Reshaping a nanobody against a Pontibacter protein

The target is a putative membrane protein from Pontibacter, or possibly one domain of it: MKRAKDLRWRLLLLFVPLAFLAACDDDDDDDIDLPRLTAQEFVQRAAASDMFEIQTGNMALQKSTMQEVRDFAQEIVTDHTASSQELMTLAQQKNLQVPTTLPQDKQAIVSRLDGKTGVPFDKDFADVQEEAHEDAVELYEQAVEDLDDAELRAFAQKTLPALRMHLDHARELDDMTDAL

The starting binder is a nanobody of 126 residues: EVQLVESGGGLVQAGGSLRLFCAASGFPVNLFPMAWLRQAPGKRREWVADINVGGKTNYADSVKDRFTISRDNAKNTVSLQMNSLKPEDTAIYFCARATGYKPRGGGWDDDPGTYWGQGTQVTVSS

In silico complex, binder last:
């Protein structure tokens, strides 16, 4: 009775929290009851992040004449290309699916950036990079906490210091380009 | 594993045309600048053409208006259409993926993020 009652109650809670998550932002301490980040979800989101950073970084290297933007973009392309290759190797070894296209919201940002030049491009690029790296740090912190797979967890832990440094640099770049 | 495999080279008479293909694996070709370089016998490798992530193309003066670089994202390939070929176009042609600044006039050999294919021979007879 206790075991069947507990199982049925836990299934009901899973349905209710999933509906709640679809409707609301997380803003309280009940995050420990939320679905954990899975290995497949991490690989999909981390790979999409790397593709976005590589594509927009290479775009900035071709479009921007501001040295600080170009220096940041080179750092991003170099580091995310390396992490992407390592992530792809791990995903292949574990039979996890790796996306080959950007999500629609990221593709919209790429299109918006591509339509800009000069100072407007530099300002938008810096703002985009700050937000994208805030999201990437949060994802990788969640991966360190949640992932059961020891190798993916170690990859996330190893990568976090670089992402945090990228975020610091993106914030400095955004401050600089805001002053333009 | 990142790989670039060139094909489509061969022997062609001056004034003729040839199309080179670069099959990429291990990455999507639209994320990086992609380039064609060539190396003639006894010469340094030189930049021929490139296509950036936005699809803008650039050409060396020696091939401008004769060569066209293009990208097929669905097939994950880059190609080089070569028209009005001259004996001085004789070279091994290499496909490359770049990850940094494109140096004007070449120099991508020194970028550790640049990956090269094995090359395909193009020979233009008089």
């Amino acid at each position: 009775m206790k075991r069947a009652k507990d199982l049925r109650w836990r299934l009901l809670l899973l349905f209710v929290p999933l509906a709640f998550l679809a409707a609301c932002d997380d803003d309280d301490d009940d995050d420990i009851d939320l679905p954990r980040l899975t290995a497949q979800e991490f690989v999909q989101r981390a790979a999409a992040s790397d593709m976005f950073e590589i594509q927009t970084g290479n775009m900035a290297l071709q479009k921007s004449t501001m040295q600080e933007v170009r220096d940041f973009a080179q750092e991003i392309v170099t580091d995310h290309t390396a992490s992407s290759q390592e992530l792809m190797t791990l995903a292949q070894q574990k039979n996890l699916q790796v996306p080959t296209t950007l999500p629609q919201d990221k593709q919209a940002i790429v299109s918006r950036l591509d339509g800009k030049t000069g100072v407007p491009f530099d300002k938008d690029f810096a703002d985009v990079q700050e937000e994208a790296h805030e999201d990437a740090v949060e994802l990788y912190e969640q991966a360190v906490e949640d992932l059961d797979d020891a190798e993916l967890r170690a990859f996330a832990q190893k990568t976090l210091p670089a992402l945090r440094m990228h975020l610091d640099h993106a914030r400095e770049l955004d401050d600089m380009t805001d002053a333009l | 594993e990142v790989q670039l495999v060139e094909s489509g080279g061969g022997l062609v008479q001056a004034g003729g045309s040839l199309r080179l293909f670069c099959a990429a694996s291990g990455f999507p070709v639209n994320l990086f600048p992609m380039a064609w370089l060539r190396q003639a016998p006894g010469k340094r490798r030189e930049w021929v053409a490139d296509i950036n992530v936005g699809g803008k193309t650039n050409y060396a003066d020696s091939v401008k208006d004769r060569f066209t670089i293009s990208r097929d994202n669905a097939k994950n390939t880059v190609s080089l259409q070569m028209n009005s070929l001259k004996p001085e176009d004789t070279a091994i042609y290499f496909c490359a993926r770049a990850t940094g600044y494109k140096p004007r006039g070449g120099g991508w050999d020194d970028d550790p993020g640049t990956y090269w294919g094995q090359g395909t021979q193009v020979t233009v007879s008089s």

The site is mostly helical, and all three of the nanobody's binding loops reach it. In CDR1, Leu31 rests against the target's Met51, Ile54 and Gln55 and makes a backbone hydrogen bond to Asn58. Binder Phe32 meets target Ile54 and Thr81, and binder Pro33 lies against Asn58. In CDR2, Asn52 touches the target's Gln62, while Val53 covers its Asn58 and Met59. In CDR3, Tyr101 leans on target Leu61 and Arg70 and hydrogen bonds to Gln67. Numbering runs sequentially along each chain, not by an antibody scheme.

All structures and binding effects here are computed, and none has been measured. At each step, a script makes one or two substitutions in the incumbent, the best design so far.

The first step, D110E, leaves predicted binding essentially unchanged. This CDR3 position has no lasting contact with the target as either aspartate or glutamate, so the longer side chain presumably just holds the same charge a little farther out. Elsewhere, binder Tyr101 loses its contact with target Leu61 at little apparent cost. The starting design remains the incumbent.

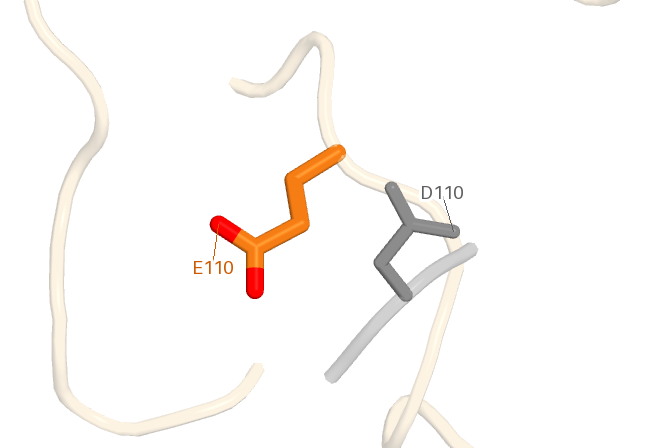
D110E, with the old side chain gray and the new one orange; target residues, blue in these close-ups, are too distant to appear here. These views use one predicted model apiece and draw its polar contacts as dashes; the text follows the consensus of the predictions, so the two can differ.

T99I with G106P underperforms in silico. In the incumbent's CDR3, Thr99 grazes target Asn58 and Val77, while Gly106 has no stable partner. The variant cannot be placed reliably on the target. Isoleucine adds bulk in place of a hydroxyl and proline restricts a flexible backbone, so either could disturb the loop. Neither is kept.

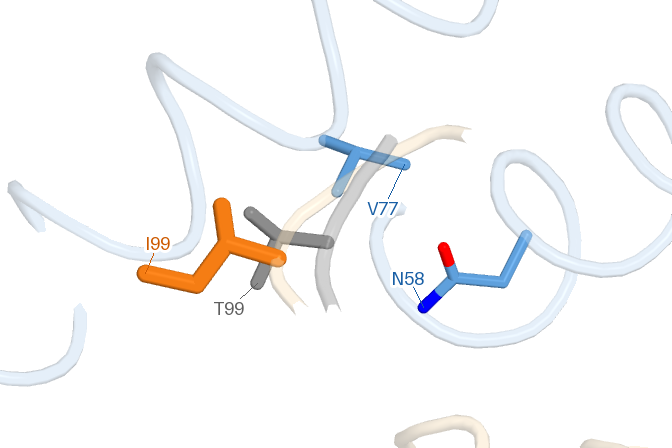
T99I beside target Asn58 and Val77.

Pairing T99L with Y101R is predicted to diminish binding. Thr99 only brushes the target, but Tyr101 supplies both ring packing and a hydrogen bond, and the variant has no dependable binding mode. An arginine here would bring positive charge near target Arg70, which may be unfavorable, though the leucine could equally be responsible. The pair is dropped.

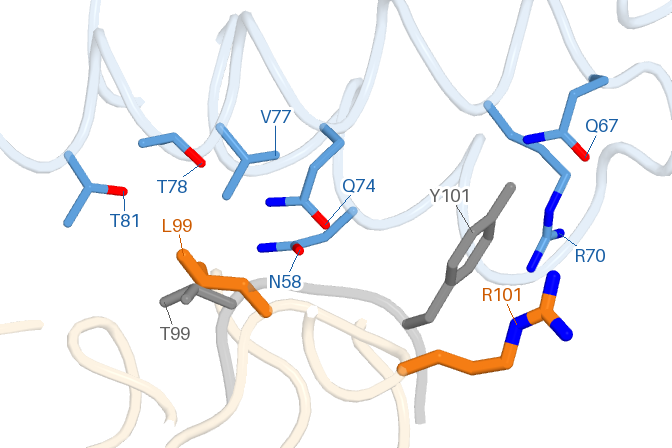
Y101R and T99L overlaid on the earlier pose, with target Asn58, Gln67, Arg70, Gln74, Val77, Thr78 and Thr81.

With P33H, predicted binding is reduced. The binder's compact proline sits against target Asn58 and constrains the backbone right after two other contact residues. Histidine is larger and lacks that constraint, so crowding and a looser CDR1 are both plausible causes. The modelled complex is too uncertain to tell them apart, and Pro33 stays.

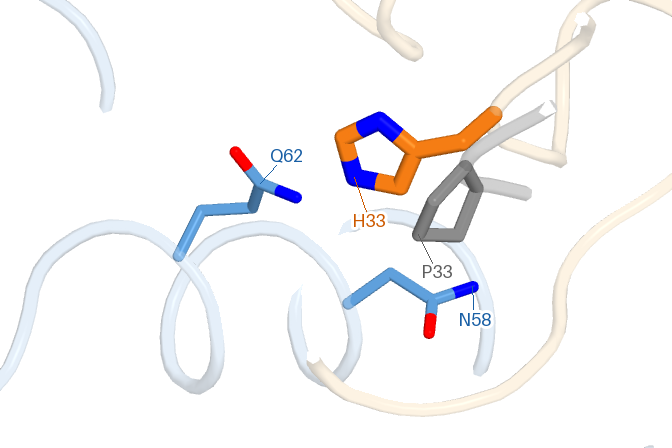
P33H near target Asn58 and Gln62.

G26S makes no appreciable difference to predicted binding. Gly26, in CDR1, has no regular contact with the target, whereas serine just reaches its Gln85 and Met88. Meanwhile, binder Val53 loses contact with target Asn58, as binder Tyr101 does with target Leu61. These small changes may cancel out, and the substitution is not adopted.

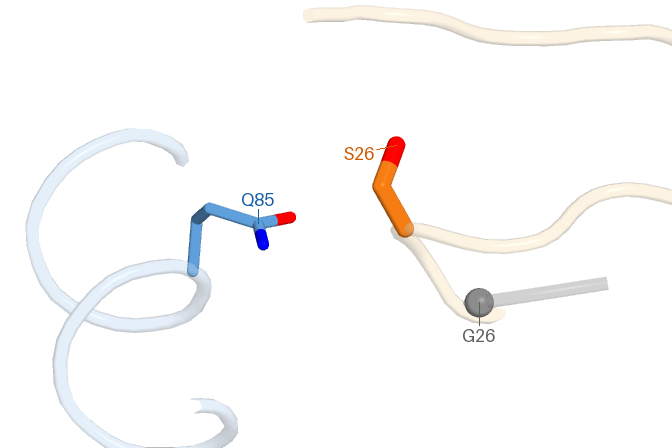
G26S with target Gln85.

The combination of P28N and V53H underperforms the incumbent in silico. Binder Pro28 has no persistent target contact at this stage, while Val53 fits against target Asn58 and Met59. No trustworthy pose emerges for the variant. A polar ring may suit that spot less well than a small hydrophobic group, but losing the proline could also matter. Both substitutions are discarded.

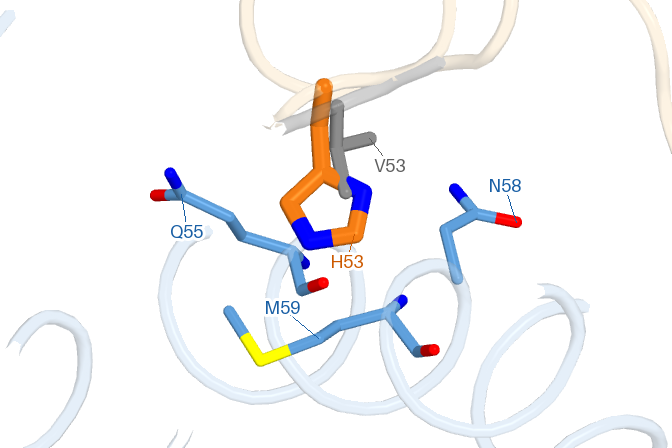
V53H overlaid on the earlier pose, with target Gln55, Asn58 and Met59.

Y115G is predicted to diminish binding. Tyr115, at the end of CDR3, makes no consistent contact with the target, yet with glycine there the nanobody's placement becomes uncertain. The contacts do not explain this. Perhaps the aromatic ring supports the base of the loop, a job glycine could not do. The tyrosine is retained.

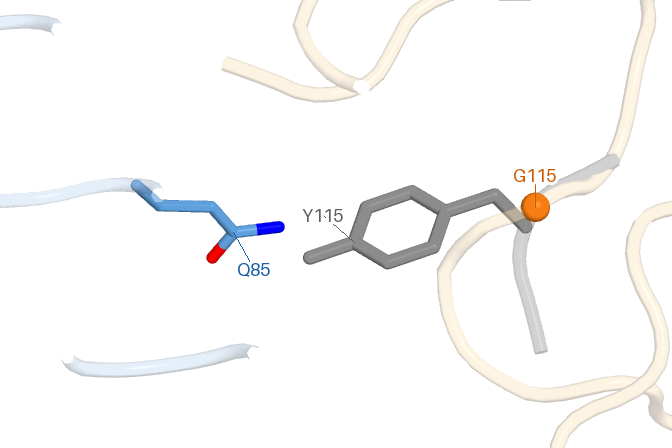
Y115G with target Gln85.

Predicted binding is reduced by G26A. The original glycine has no firm hold on the target, and the alanine variant gives no clear pose to inspect. Size alone is a poor explanation, since the slightly larger serine is tolerated at this position. The cause remains open, and the starting design is still the incumbent.

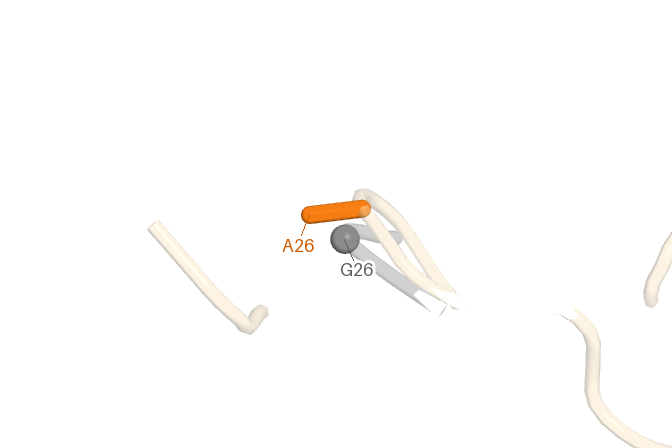
G26A, with no target residue near enough to draw.

G54S outperforms the starting design in silico by a wide margin. Gly54, in CDR2, only skims target Asp114, whereas serine forms a hydrogen bond to it. A hydroxyl is a good donor for a carboxylate, and serine supplies one with very little added bulk. That likely explains the gain: a passing contact becomes a specific polar one. The Ser54 design becomes the incumbent.

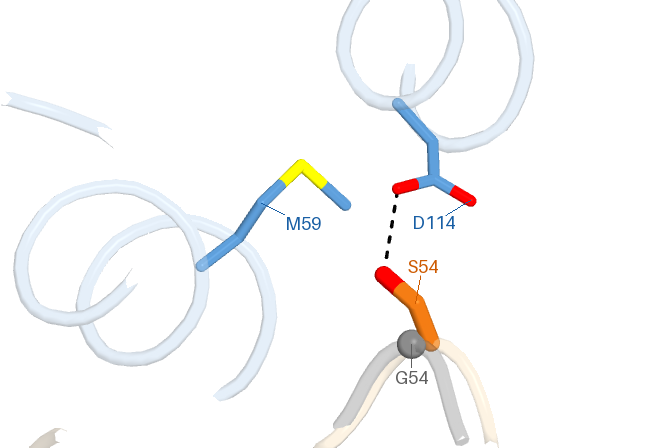
G54S beside target Met59 and Asp114.

Together, L31I and Y101F are predicted to boost binding. Binder Ile31 keeps leucine's contacts with target Met51, Ile54 and Gln55, along with the backbone hydrogen bond to Asn58. Binder Tyr101, which in the Ser54 design makes only a glancing contact with target Leu61, gives way to a phenylalanine that lies against target Gln62. Isoleucine's different branching may fit better, or the ring may settle more easily without its hydroxyl. Neither substitution can be credited alone, and both join Ser54 in the new incumbent.

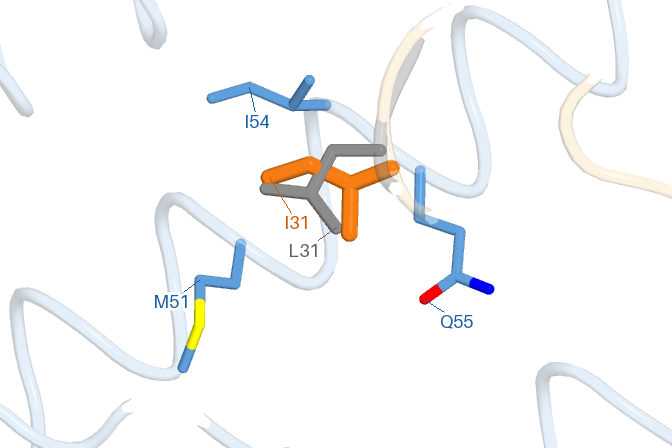
L31I among target Met51, Ile54 and Gln55.

I31F sharply reduces predicted binding. Isoleucine nestles against target Met51, Ile54 and Gln55, but with phenylalanine there is no reliable picture of the complex. Both side chains are hydrophobic, so shape is the likelier problem: a broad, rigid ring may not fit where leucine and isoleucine do. Ile31 stays.

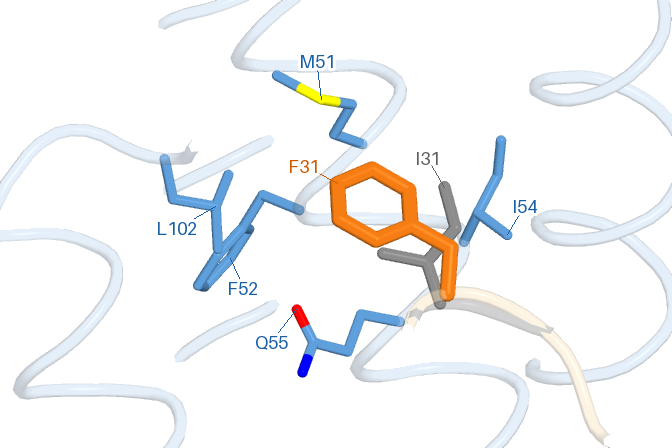
I31F overlaid on the earlier pose, with target Met51, Phe52, Ile54, Gln55 and Leu102.

P28L underperforms heavily in silico. In the current incumbent, binder Pro28 rests on target Met51. Leucine keeps that contact and also reaches target Thr100, so the contacts do not account for the loss. Proline may help hold CDR1 in a useful shape, which extra hydrophobic surface would not replace. The substitution is rejected.

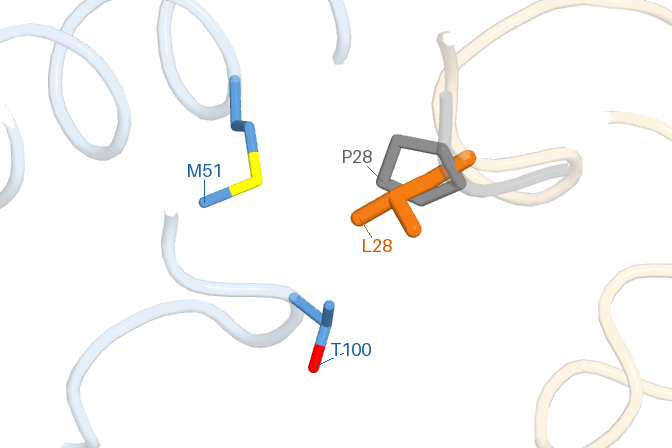
P28L with target Met51 and Thr100.

F32L is predicted to diminish binding greatly. The binder's Phe32 spans target Ile54 and Thr81, residues far apart in sequence but close in the fold. The leucine variant finds no well-defined position. Leucine is also hydrophobic, but it probably lacks the reach and flat face needed to bridge the two, and the incumbent keeps its phenylalanine.

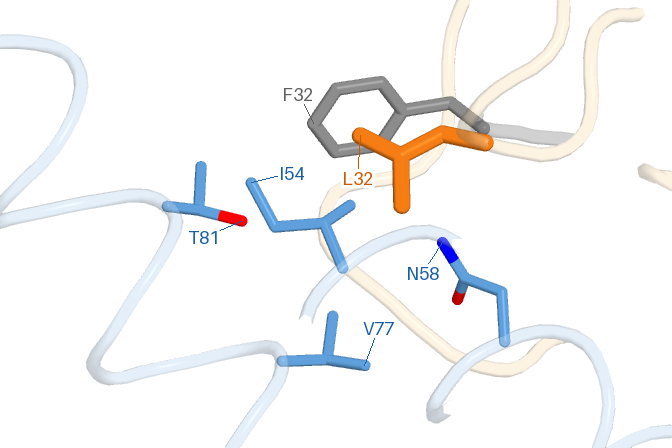
F32L overlaid on the earlier pose, with target Ile54, Asn58, Val77 and Thr81.

With the reversion S54G, predicted binding is reduced. The hydrogen bond to target Asp114 disappears, leaving glycine in faint contact with that residue and target Gln62. This supports the earlier reading of the hydroxyl's role, and shows that serine still helps in the predictions with Ile31 and Phe101 present. Ser54 is kept.

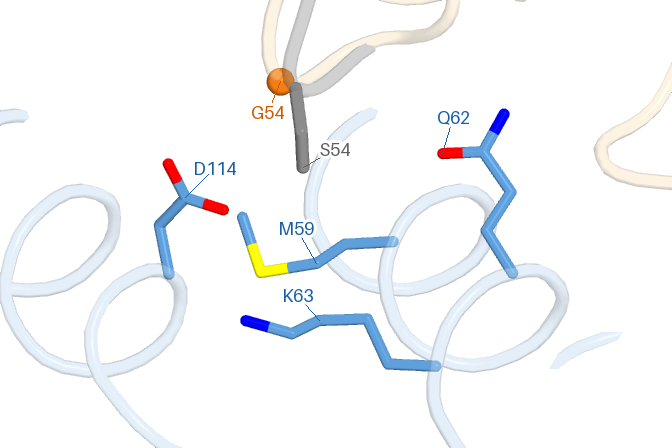
S54G with target Met59, Gln62, Lys63 and Asp114.

R97F combined with G100Y underperforms in silico. In the incumbent's CDR3, Arg97 lightly touches target Thr81 and Gln85, and Gly100 makes a backbone hydrogen bond to target Asn58. In the variant the nanobody shifts, putting Phe97 against target Leu7 and Tyr100 against target Gln74. Binder Phe101 gains a contact with target Leu61 and a backbone hydrogen bond to Gln74. These new interactions apparently do not make up for leaving the earlier pose and losing the bond from position 100 to Asn58. Either substitution could drive the shift, and neither is carried forward.

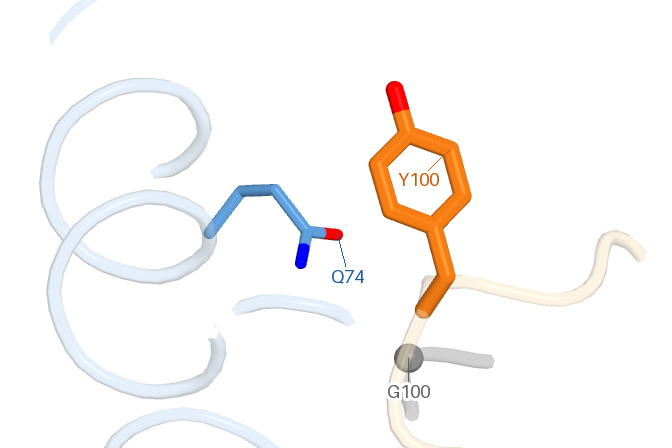
G100Y with target Gln74, the old binder overlaid on the new pose.

I31T brings a large drop in predicted binding. Threonine branches like isoleucine but is shorter and polar, probably a poor match for the hydrophobic side chains of target Met51 and Ile54. The variant cannot be positioned with confidence. Taken with the phenylalanine result, this suggests a narrow preference for a medium-sized aliphatic residue, and the incumbent stands.

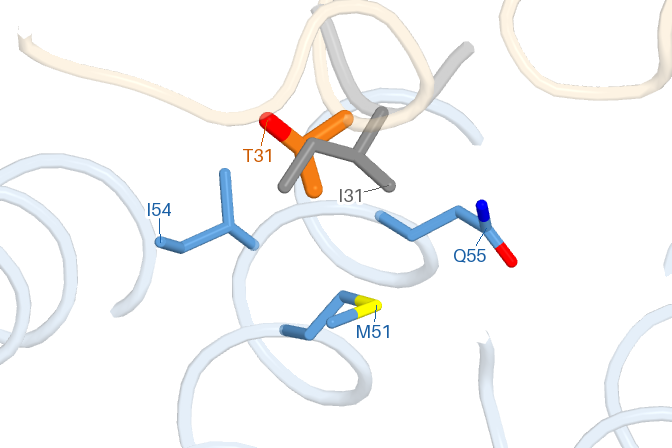
I31T among target Met51, Ile54 and Gln55.

S54H with G100S falls far below the incumbent in silico. Both original residues make hydrogen bonds, Ser54 to target Asp114 and Gly100 through its backbone to target Asn58, and the variant yields no credible arrangement. Histidine may be too bulky to stand in for serine, or position 100 may need glycine's small size and backbone freedom. The two effects cannot be separated, and both substitutions are dropped.

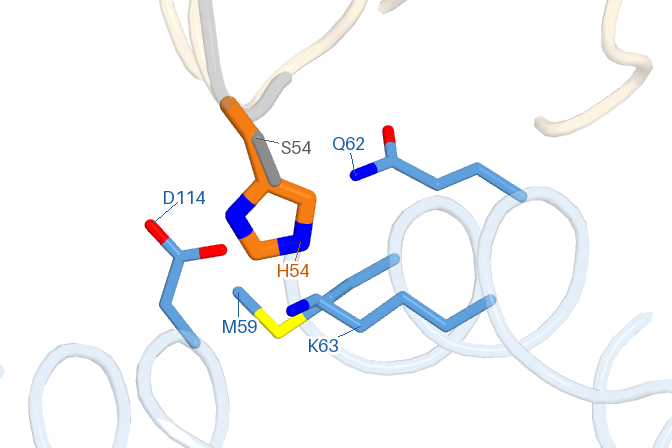
S54H overlaid on the earlier pose, with target Met59, Gln62, Lys63 and Asp114.

The best design overall carries L31I, G54S and Y101F. It far outperforms the starting nanobody in silico, and its interface is predicted with confidence.

Its sequence is: EVQLVESGGGLVQAGGSLRLFCAASGFPVNIFPMAWLRQAPGKRREWVADINVSGKTNYADSVKDRFTISRDNAKNTVSLQMNSLKPEDTAIYFCARATGFKPRGGGWDDDPGTYWGQGTQVTVSS

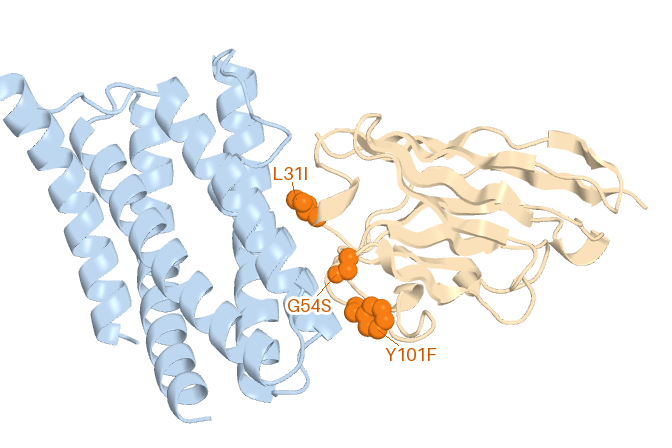
The whole final complex, with the target pale blue, the binder pale orange and the side chains that differ from the start as orange spheres.

For this target, the predictions favor a binder that sets a closely fitted hydrophobic CDR1 against the target's Met51 and Ile54. That means isoleucine or leucine at binder position 31, phenylalanine at 32 reaching across to target Thr81, and prolines at 28 and 33. Target Asn58 is a hub, touched by binder Pro33 and Val53 and hydrogen bonded by the backbones of Ile31 and Gly100. In CDR2, the clearest preference is a small hydrogen bond donor, serine, at 54 facing target Asp114. Binder Asn52 and Phe101 both engage target Gln62, and binder Thr99 rests against target Val77, although their individual contributions are not isolated.

The predictions disfavor an aromatic or small polar residue at binder position 31, a smaller side chain at 32, and replacement of either CDR1 proline. Larger residues at 53, 99 and 100 also look risky, though that evidence comes only from paired substitutions. Positions with no steady target contact, such as binder Gly26 and Tyr115, are not automatically free to change, and added contacts seem to be worth little when they come at the expense of loop shape or the existing pose.